Q: The target is a putative ModE-family transcriptional regulator from Chthoniobacter, possibly just one domain of it: MTEPTLKVRVRIMNDEQIAFGPGKAQLLESLLATGSLNRTASLMKMSYVKALSLARTMNEQFAQPLVELARGGKQGGGTHVTELGRKVLAEYQAMADATEKAARPSWLRLRKLLRA

The starting design is a 63-residue minibinder: MENKSGLSREELFEIILEELMKNPDMPAEEFGKIMIEELGISEEELDSILFSIMKEVSPDDKD

In silico complex, binder last:
Amino acid sequence: MTEPTLKVRVRIMNDEQIAFGPGKAQLLESLLATGSLNRTASLMKMSYVKALSLARTMNEQFAQPLVELARGGKQGGGTHVTELGRKVLAEYQAMADATEKAARPSWLRLRKLLRA
Amino acid sequence: MENKSGLSREELFEIILEELMKNPDMPAEEFGKIMIEELGISEEELDSILFSIMKEVSPDDKD
Repeated sequence: MTEPTLKVRVRIMNDEQIAFGPGKAQLLESLLATGSLNRTASLMKMSYVKALSLARTMNEQFAQPLVELARGGKQGGGTHVTELGRKVLAEYQAMADATEKAARPSWLRLRKLLRA
Repeated sequence: MENKSGLSREELFEIILEELMKNPDMPAEEFGKIMIEELGISEEELDSILFSIMKEVSPDDKD
């Protein structure tokens, strides 16, 4: 049995398309940790089609790619987050944190109304 | 690690793309195990080919 929590999801929309959001942020975080798109997709329990589609959307929606092949010296390369990808992720995380903090007073009042 | 099937990168691209499009919702862990076993490639080679396939998939609007 767990206590109720607040989860805030921020999405940057460009027309009908999500340019960036929680799923894309999580994908970048996992790529930073693993260096591998296939391992990232496995860890996030999604299909490769979904993971590739998320990566493609990010690369199309920003001025430069957010993910690209690493320069592999020996056995080919992995997948890495570009400098722009790191900056976008950092700004997104800051924005999401600020949004959640701004919502906290109302959340605390609402939490008192949830069943005990 | 060299692939054990003797296929070129271009041949691997076509096979993996075809199988991916036949099974677009298959979990990545399952698909990856099958491709590695059947084609005799490393996880690193699979990752490189999957990234190259990225331009063949549709952008995803859902997050």

How does it sit on the target?

A: The structures and the effects of each substitution are all computed, not measured. Binder Leu20, Ala28, Phe31 and Leu50 gather around target Tyr48. From the binder's third helix, Asp47 hydrogen-bonds to the target backbone while Phe51 and Met54 add nonpolar packing. The binder's tail runs past target Arg56, Ser53 and Lys50.

Q: In the binder's loops, Val57 rests on target Leu52 and bonds through its backbone to Arg56, while Asp25 and Lys62 only graze the target. Would you expect D25T, V57L and K62E to destabilise the complex?

A: Yes, it is likely destabilised, and the mutant has no reliable predicted placement. The contacts do not reveal which substitution is responsible.

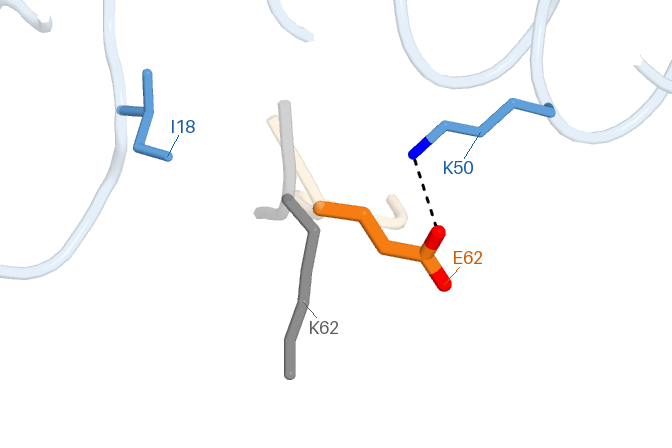
K62E is shown with the old side chain gray, the new one orange, and target Ile18 and Lys50 blue. These views use one predicted model apiece and draw its polar contacts as dashes; the description keeps to bonds found in a majority of the models.

Q: Binder Glu29 skims target Ser42, Leu50 lies against target Tyr48, and Phe51 covers target Val67, Glu68, Leu69 and Thr79. After E29N, L50H and F51I, does the binder attach better?

A: No, it is predicted to attach less well, with no clear docking position. A polar histidine and the loss of an aromatic ring could each disturb the third helix's packing.

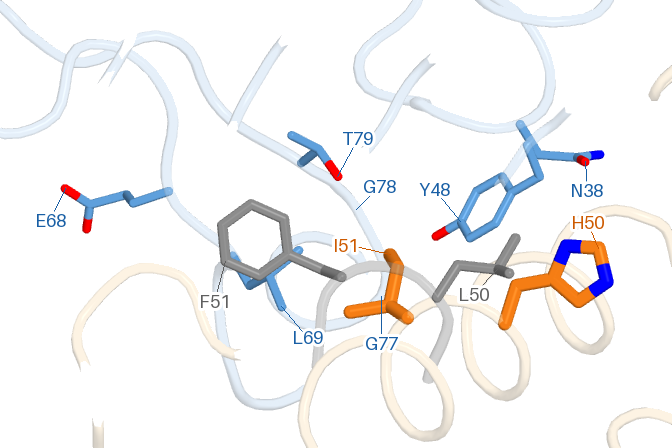
F51I and L50H appear near target Tyr48, Leu69 and Thr79.

Q: Ala28, in the binder's second helix, nestles against target Ala41, Ser47 and Tyr48 and shares a backbone hydrogen bond with target Met46. Is A28E better, worse or a tie?

A: Worse, by prediction, and its placement becomes uncertain. Where two backbones approach so closely, there is probably room for a methyl group but little for a long, charged side chain.

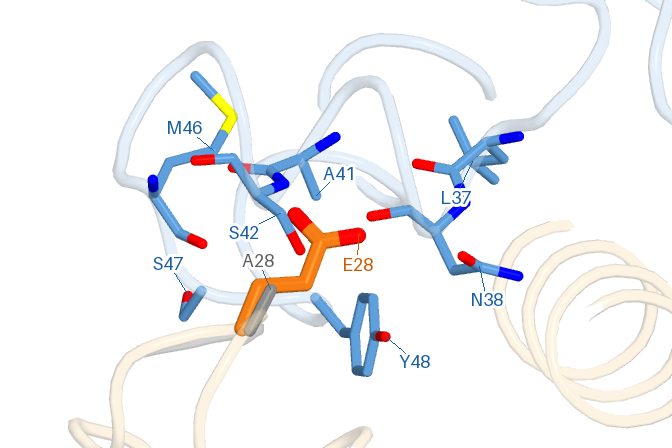
A28E is overlaid on the earlier pose, beside target Ala41, Met46 and Tyr48.

Q: A28L changes that same alanine, along with D25E and M26A at binder loop positions that brush target Ser47. Where does this mutant stand against the best design so far?

A: Behind it in predicted binding, with no dependable pose. Leucine is uncharged, so bulk may be the trouble at position 28, although the loop substitutions could contribute.

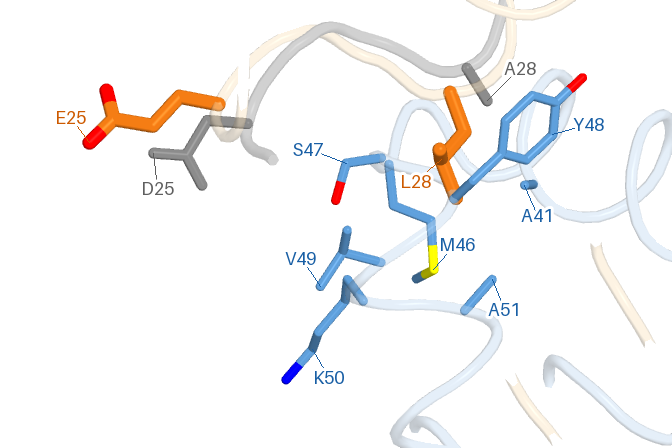
A28L and D25E are overlaid on the earlier pose, near target Met46, Ser47 and Tyr48.

Q: Binder Met1 has no steady contact, Phe51 covers the target strands around Leu69, and Val57 meets target Leu52. Does a mutant with M1Q, F51L and V57T gain or lose affinity?

A: It is predicted to lose affinity, and its contacts cannot be assigned. Leucine may cover the strands less fully than phenylalanine, and threonine puts a hydroxyl into a nonpolar contact.

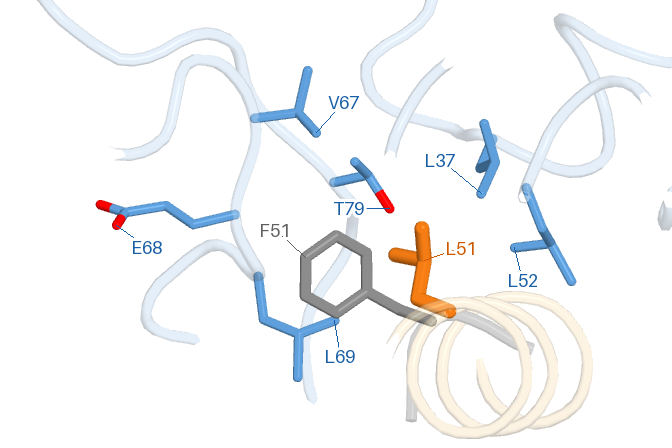
F51L is overlaid on the earlier pose, facing target Val67, Leu69 and Thr79.

Q: Binder Phe31 leans on target Tyr48, and Glu43 just reaches target Asn38. What do F31Y and E43K, combined with F51L at the strands, do to the strength of the complex?

A: They are expected to weaken it, leaving no well-defined arrangement. Losing Phe51 is a recurring suspect, but these mutants do not isolate it.

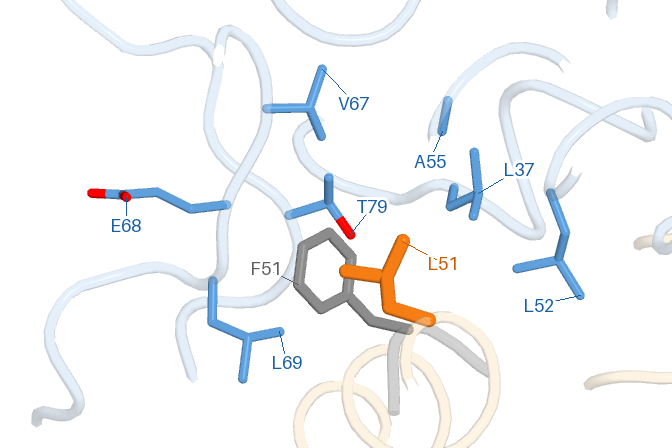
F51L is shown among target Leu37, Leu52, Val67 and Leu69.

Q: Binder Phe31 and Leu50 both touch target Tyr48, and the backbone of Ser58 bonds to target Ser53. Would you expect F31M, L50E and S58G to destabilise the complex?

A: Yes, that is likely, and no trustworthy pose emerges. Burying a carboxylate beside the tyrosine could be costly, as could removing a neighbouring ring or loosening the tail with glycine.

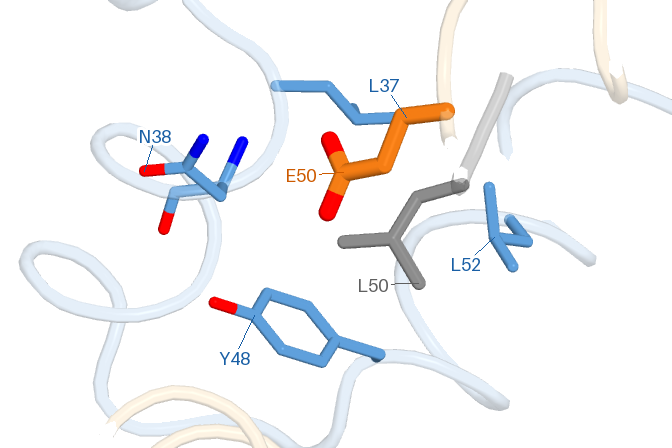
L50E is overlaid on the earlier pose, near target Asn38, Tyr48 and Leu52.

Q: Binder Glu44 grazes target Gln75 and Gly77, Glu56 grazes target Arg56, and Asp61 hydrogen-bonds to target Gln17. Does the binder attach better after E44R, E56D and D61Q?

A: No, predicted attachment is about as before. Binder Arg44 bonds to the backbone of target Gln75, while Gln61 loses the bond to target Gln17 and Asp56 has no steady contact. These changes may cancel or simply matter little. The starting design remains the best so far.

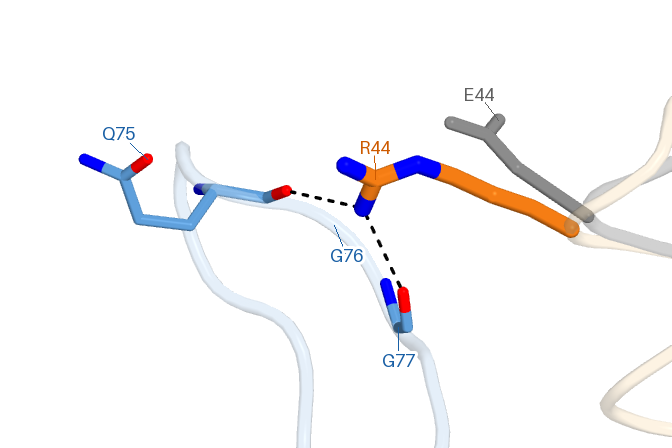
E44R appears beside target Gln75, Gly76 and Gly77.

Q: Binder Ala28 sits against target Ala41 and Tyr48, Glu56 is near target Arg56, and the backbone of Asp63 bonds to target Arg9. How would you tag A28K with E56R and D63G: better, worse or tie?

A: Worse in the predictions, without a reliable placement. The other substitutions may contribute, but acidic, nonpolar and basic replacements for Ala28 have now all accompanied losses, suggesting a size limit.

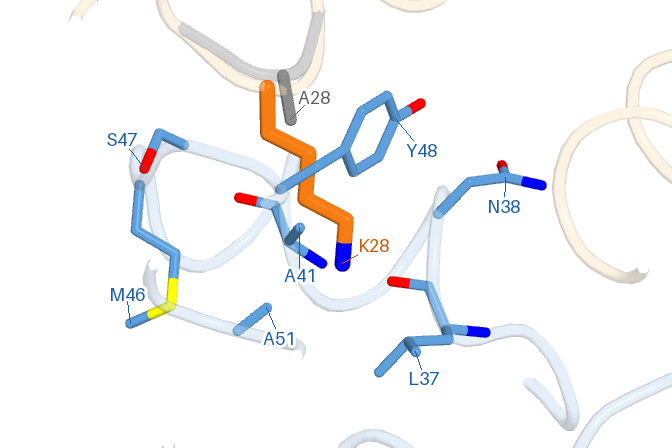
A28K is overlaid on the earlier pose, among target Ala41, Met46 and Tyr48.

Q: Binder Asp47 lies against target Ser36 and Leu37 and hydrogen-bonds to the target backbone at Leu37, Asn38 and Thr79. Where does D47E stand against the best design so far?

A: Ahead in predicted binding, so it is carried forward. Glu47 keeps the bonds to target Leu37 and Thr79, adds one to Ser36, and packs against Asn38 and Gly78. The extra methylene probably lets the same charge reach these donors more comfortably. Elsewhere, binder Leu50 gains contact with target Leu52, while binder Leu20 loses target Tyr48.

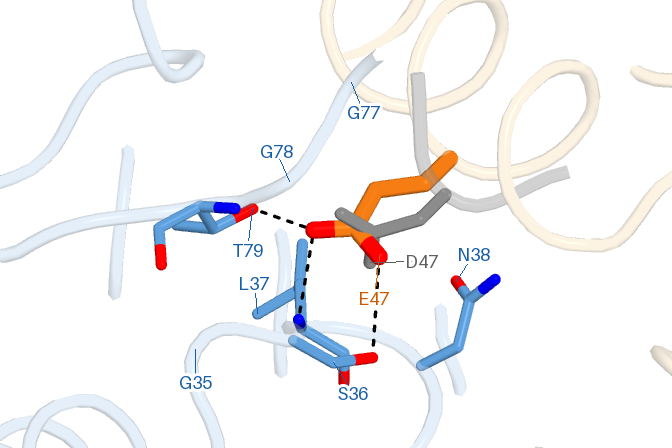
D47E is shown with target Ser36, Leu37, Asn38 and Thr79.

Q: Binder Pro27 skims target Met46 and Ser47, Ser58 bonds through its backbone to target Ser53, and Lys62 brushes target Ile18 and Lys50. Is affinity gained or lost with P27S, S58P and K62S?

A: Predicted affinity rises, and all three are kept. Binder Ser62 hydrogen-bonds to target Lys50 and, through its backbone, Lys24. Positions 27 and 58 keep their contacts, while binder Pro59 gains target Arg56 and binder Ala28 loses target Ser47. Removing a positive charge near the target's lysines may help, as may stiffening the tail with proline.

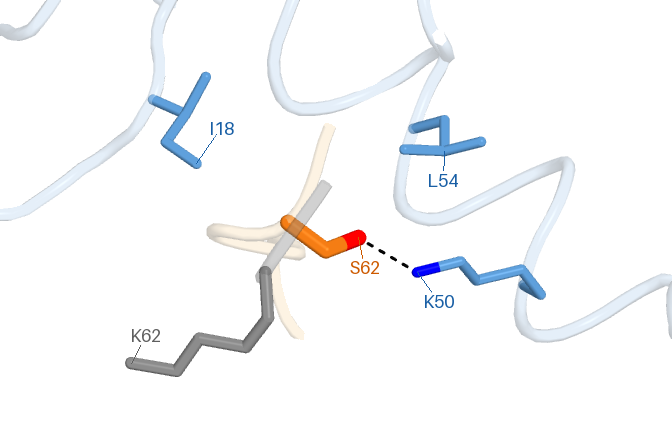
K62S appears near target Ile18, Lys50 and Leu54.

Q: Lys55, late in the binder's third helix, bonds through its backbone to target Arg56. What does K55F do to the strength of the complex?

A: It weakens the modelled complex and is dropped. The backbone bond persists, so the contacts do not explain the loss. Perhaps the ring is left exposed where lysine suits the solvent.

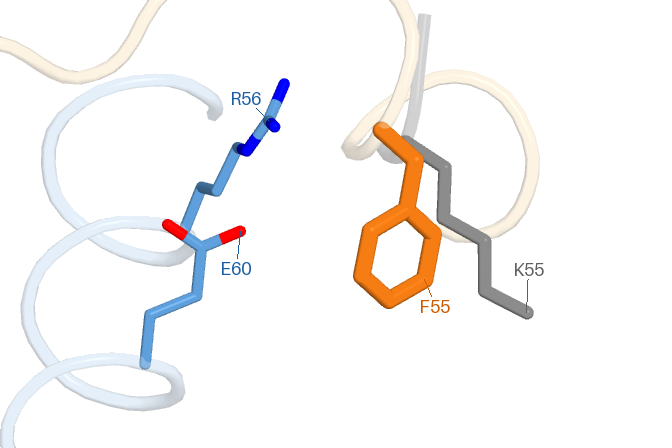
K55F is shown beside target Arg56 and Glu60.

Q: Binder Leu7 and Met35 make no lasting target contact, and Pro59 rests on target Arg56. Would you expect L7K, M35K and P59I to destabilise the complex?

A: No, it is likely stabilised, and this becomes the best design so far. Binder Ile59 spreads across target Gln17, Arg56 and Thr57, while binder Asp61 stops packing against Gln17. Binder Leu20 regains target Tyr48, and binder Pro24 meets target Val49. Isoleucine's broader packing is a plausible cause, though the two lysines could act indirectly.

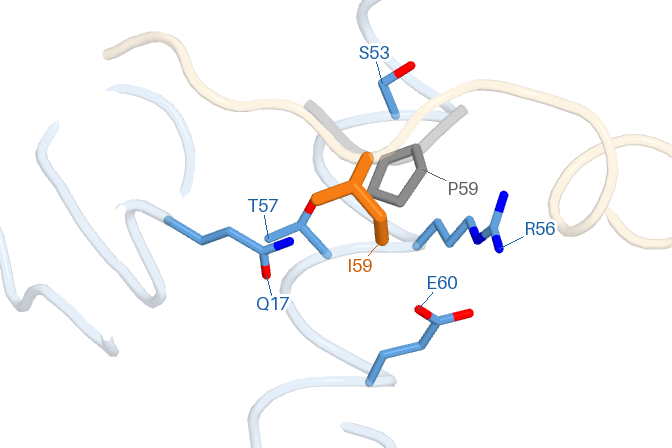
P59I appears with target Gln17, Arg56 and Thr57.

Q: Leu20, in the binder's first helix, touches target Tyr48 and Val49. Does the binder attach better after L20M?

A: Yes, it is predicted to attach better, and the substitution stays. Met20 holds both contacts and also reaches target Leu52, although binder Pro24 loses target Val49. A longer, flexible nonpolar chain seems to fit this hydrophobic helix face more fully.

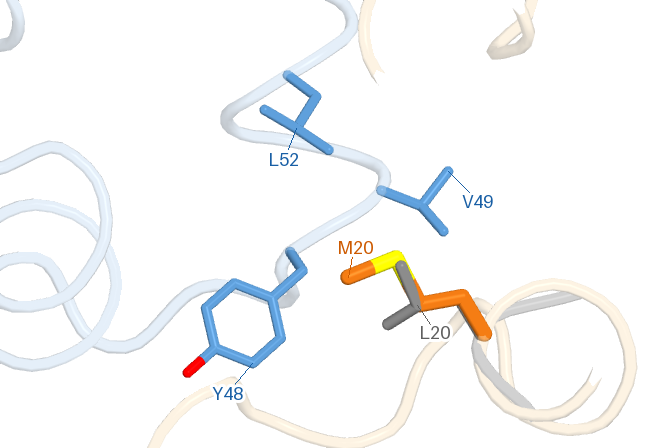
L20M is shown against target Tyr48, Val49 and Leu52.

Q: In this updated design, binder Lys55 still makes its backbone bond to target Arg56. Is K55F here better, worse or a tie?

A: Again it is predicted to be worse, so lysine stays. The ring adds no packing, and binder Asp63 loses its backbone bonds to target Lys24. The tail may shift, but an exposed ring without a partner would better account for both results.

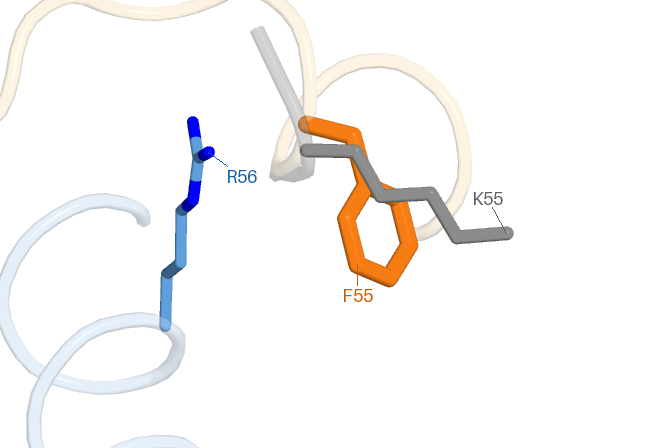
K55F appears next to target Arg56.

Q: Binder Phe13 and Ile49 have no steady target contact. Binder Asp60 lies against target Lys50 and Ser53, with a salt bridge to that lysine and a backbone bond to target Thr57. Where do F13V, I49L and D60L leave the binder relative to the best design so far?

A: Ahead in predicted binding, and all three are kept. Leu60 still packs against target Lys50 and Ser53, and its backbone now bonds to Ser53. The salt bridge goes, as does binder Ser62's bond to target Lys50. Packing along the lysine's carbon chain may make up for an exposed ion pair, but the other two substitutions could also help by adjusting the binder's fold.

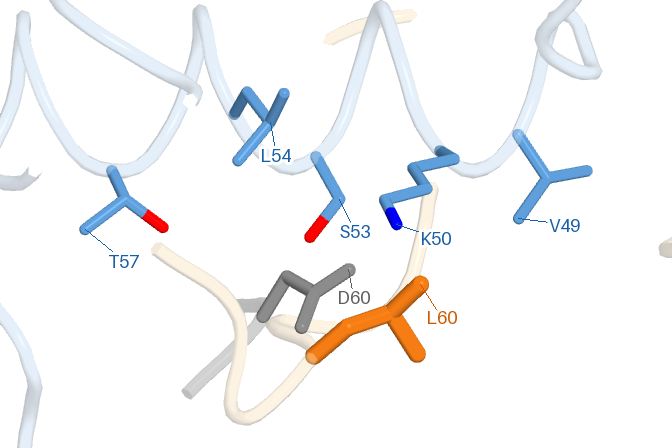
D60L is shown with target Lys50, Ser53 and Thr57.

Q: Which design comes out best overall?

A: The one carrying L7K, F13V, L20M, P27S, M35K, D47E, I49L, S58P, P59I, D60L and K62S. It is predicted to bind far better than the start, with a confidently modelled interface. Its sequence is: MENKSGKSREELVEIILEEMMKNPDMSAEEFGKIKIEELGISEEELESLLFSIMKEVPILDSD

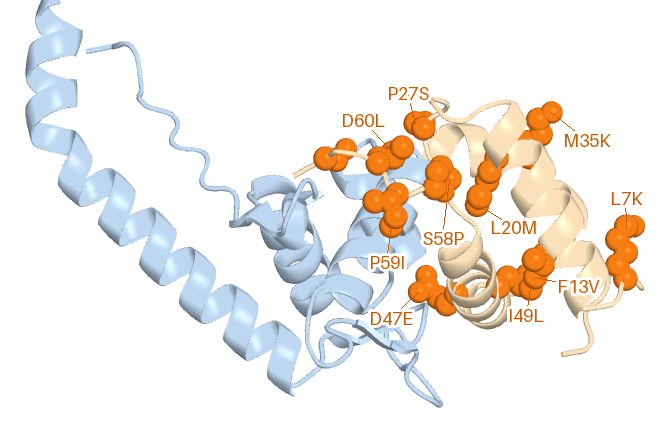
The whole final complex shows the target in pale blue and the binder in pale orange, with side chains that differ from the start as orange spheres.

Q: What does this target want from a binder?

A: The predictions favor nonpolar cover over the target's Tyr48 and Leu52 patch, supplied by binder Met20, Phe31, Leu50, Met54 and Val57, with Phe51 on the neighbouring strands. Single substitutions give the clearest guidance for the binder: a small alanine at 28, methionine's reach at 20, and glutamate at 47 to hydrogen-bond with target Ser36, Thr79 and the nearby backbone.

In the binder's tail, they favor Pro58, nonpolar Ile59 and Leu60, and a small polar Ser62, although each arrives with other substitutions. Binder Asp63 ends up paired with target Arg9 and Arg11. The predictions argue against larger side chains at binder position 28 and phenylalanine at 55, and, less certainly, against polar residues at 50 or giving up the ring at 51.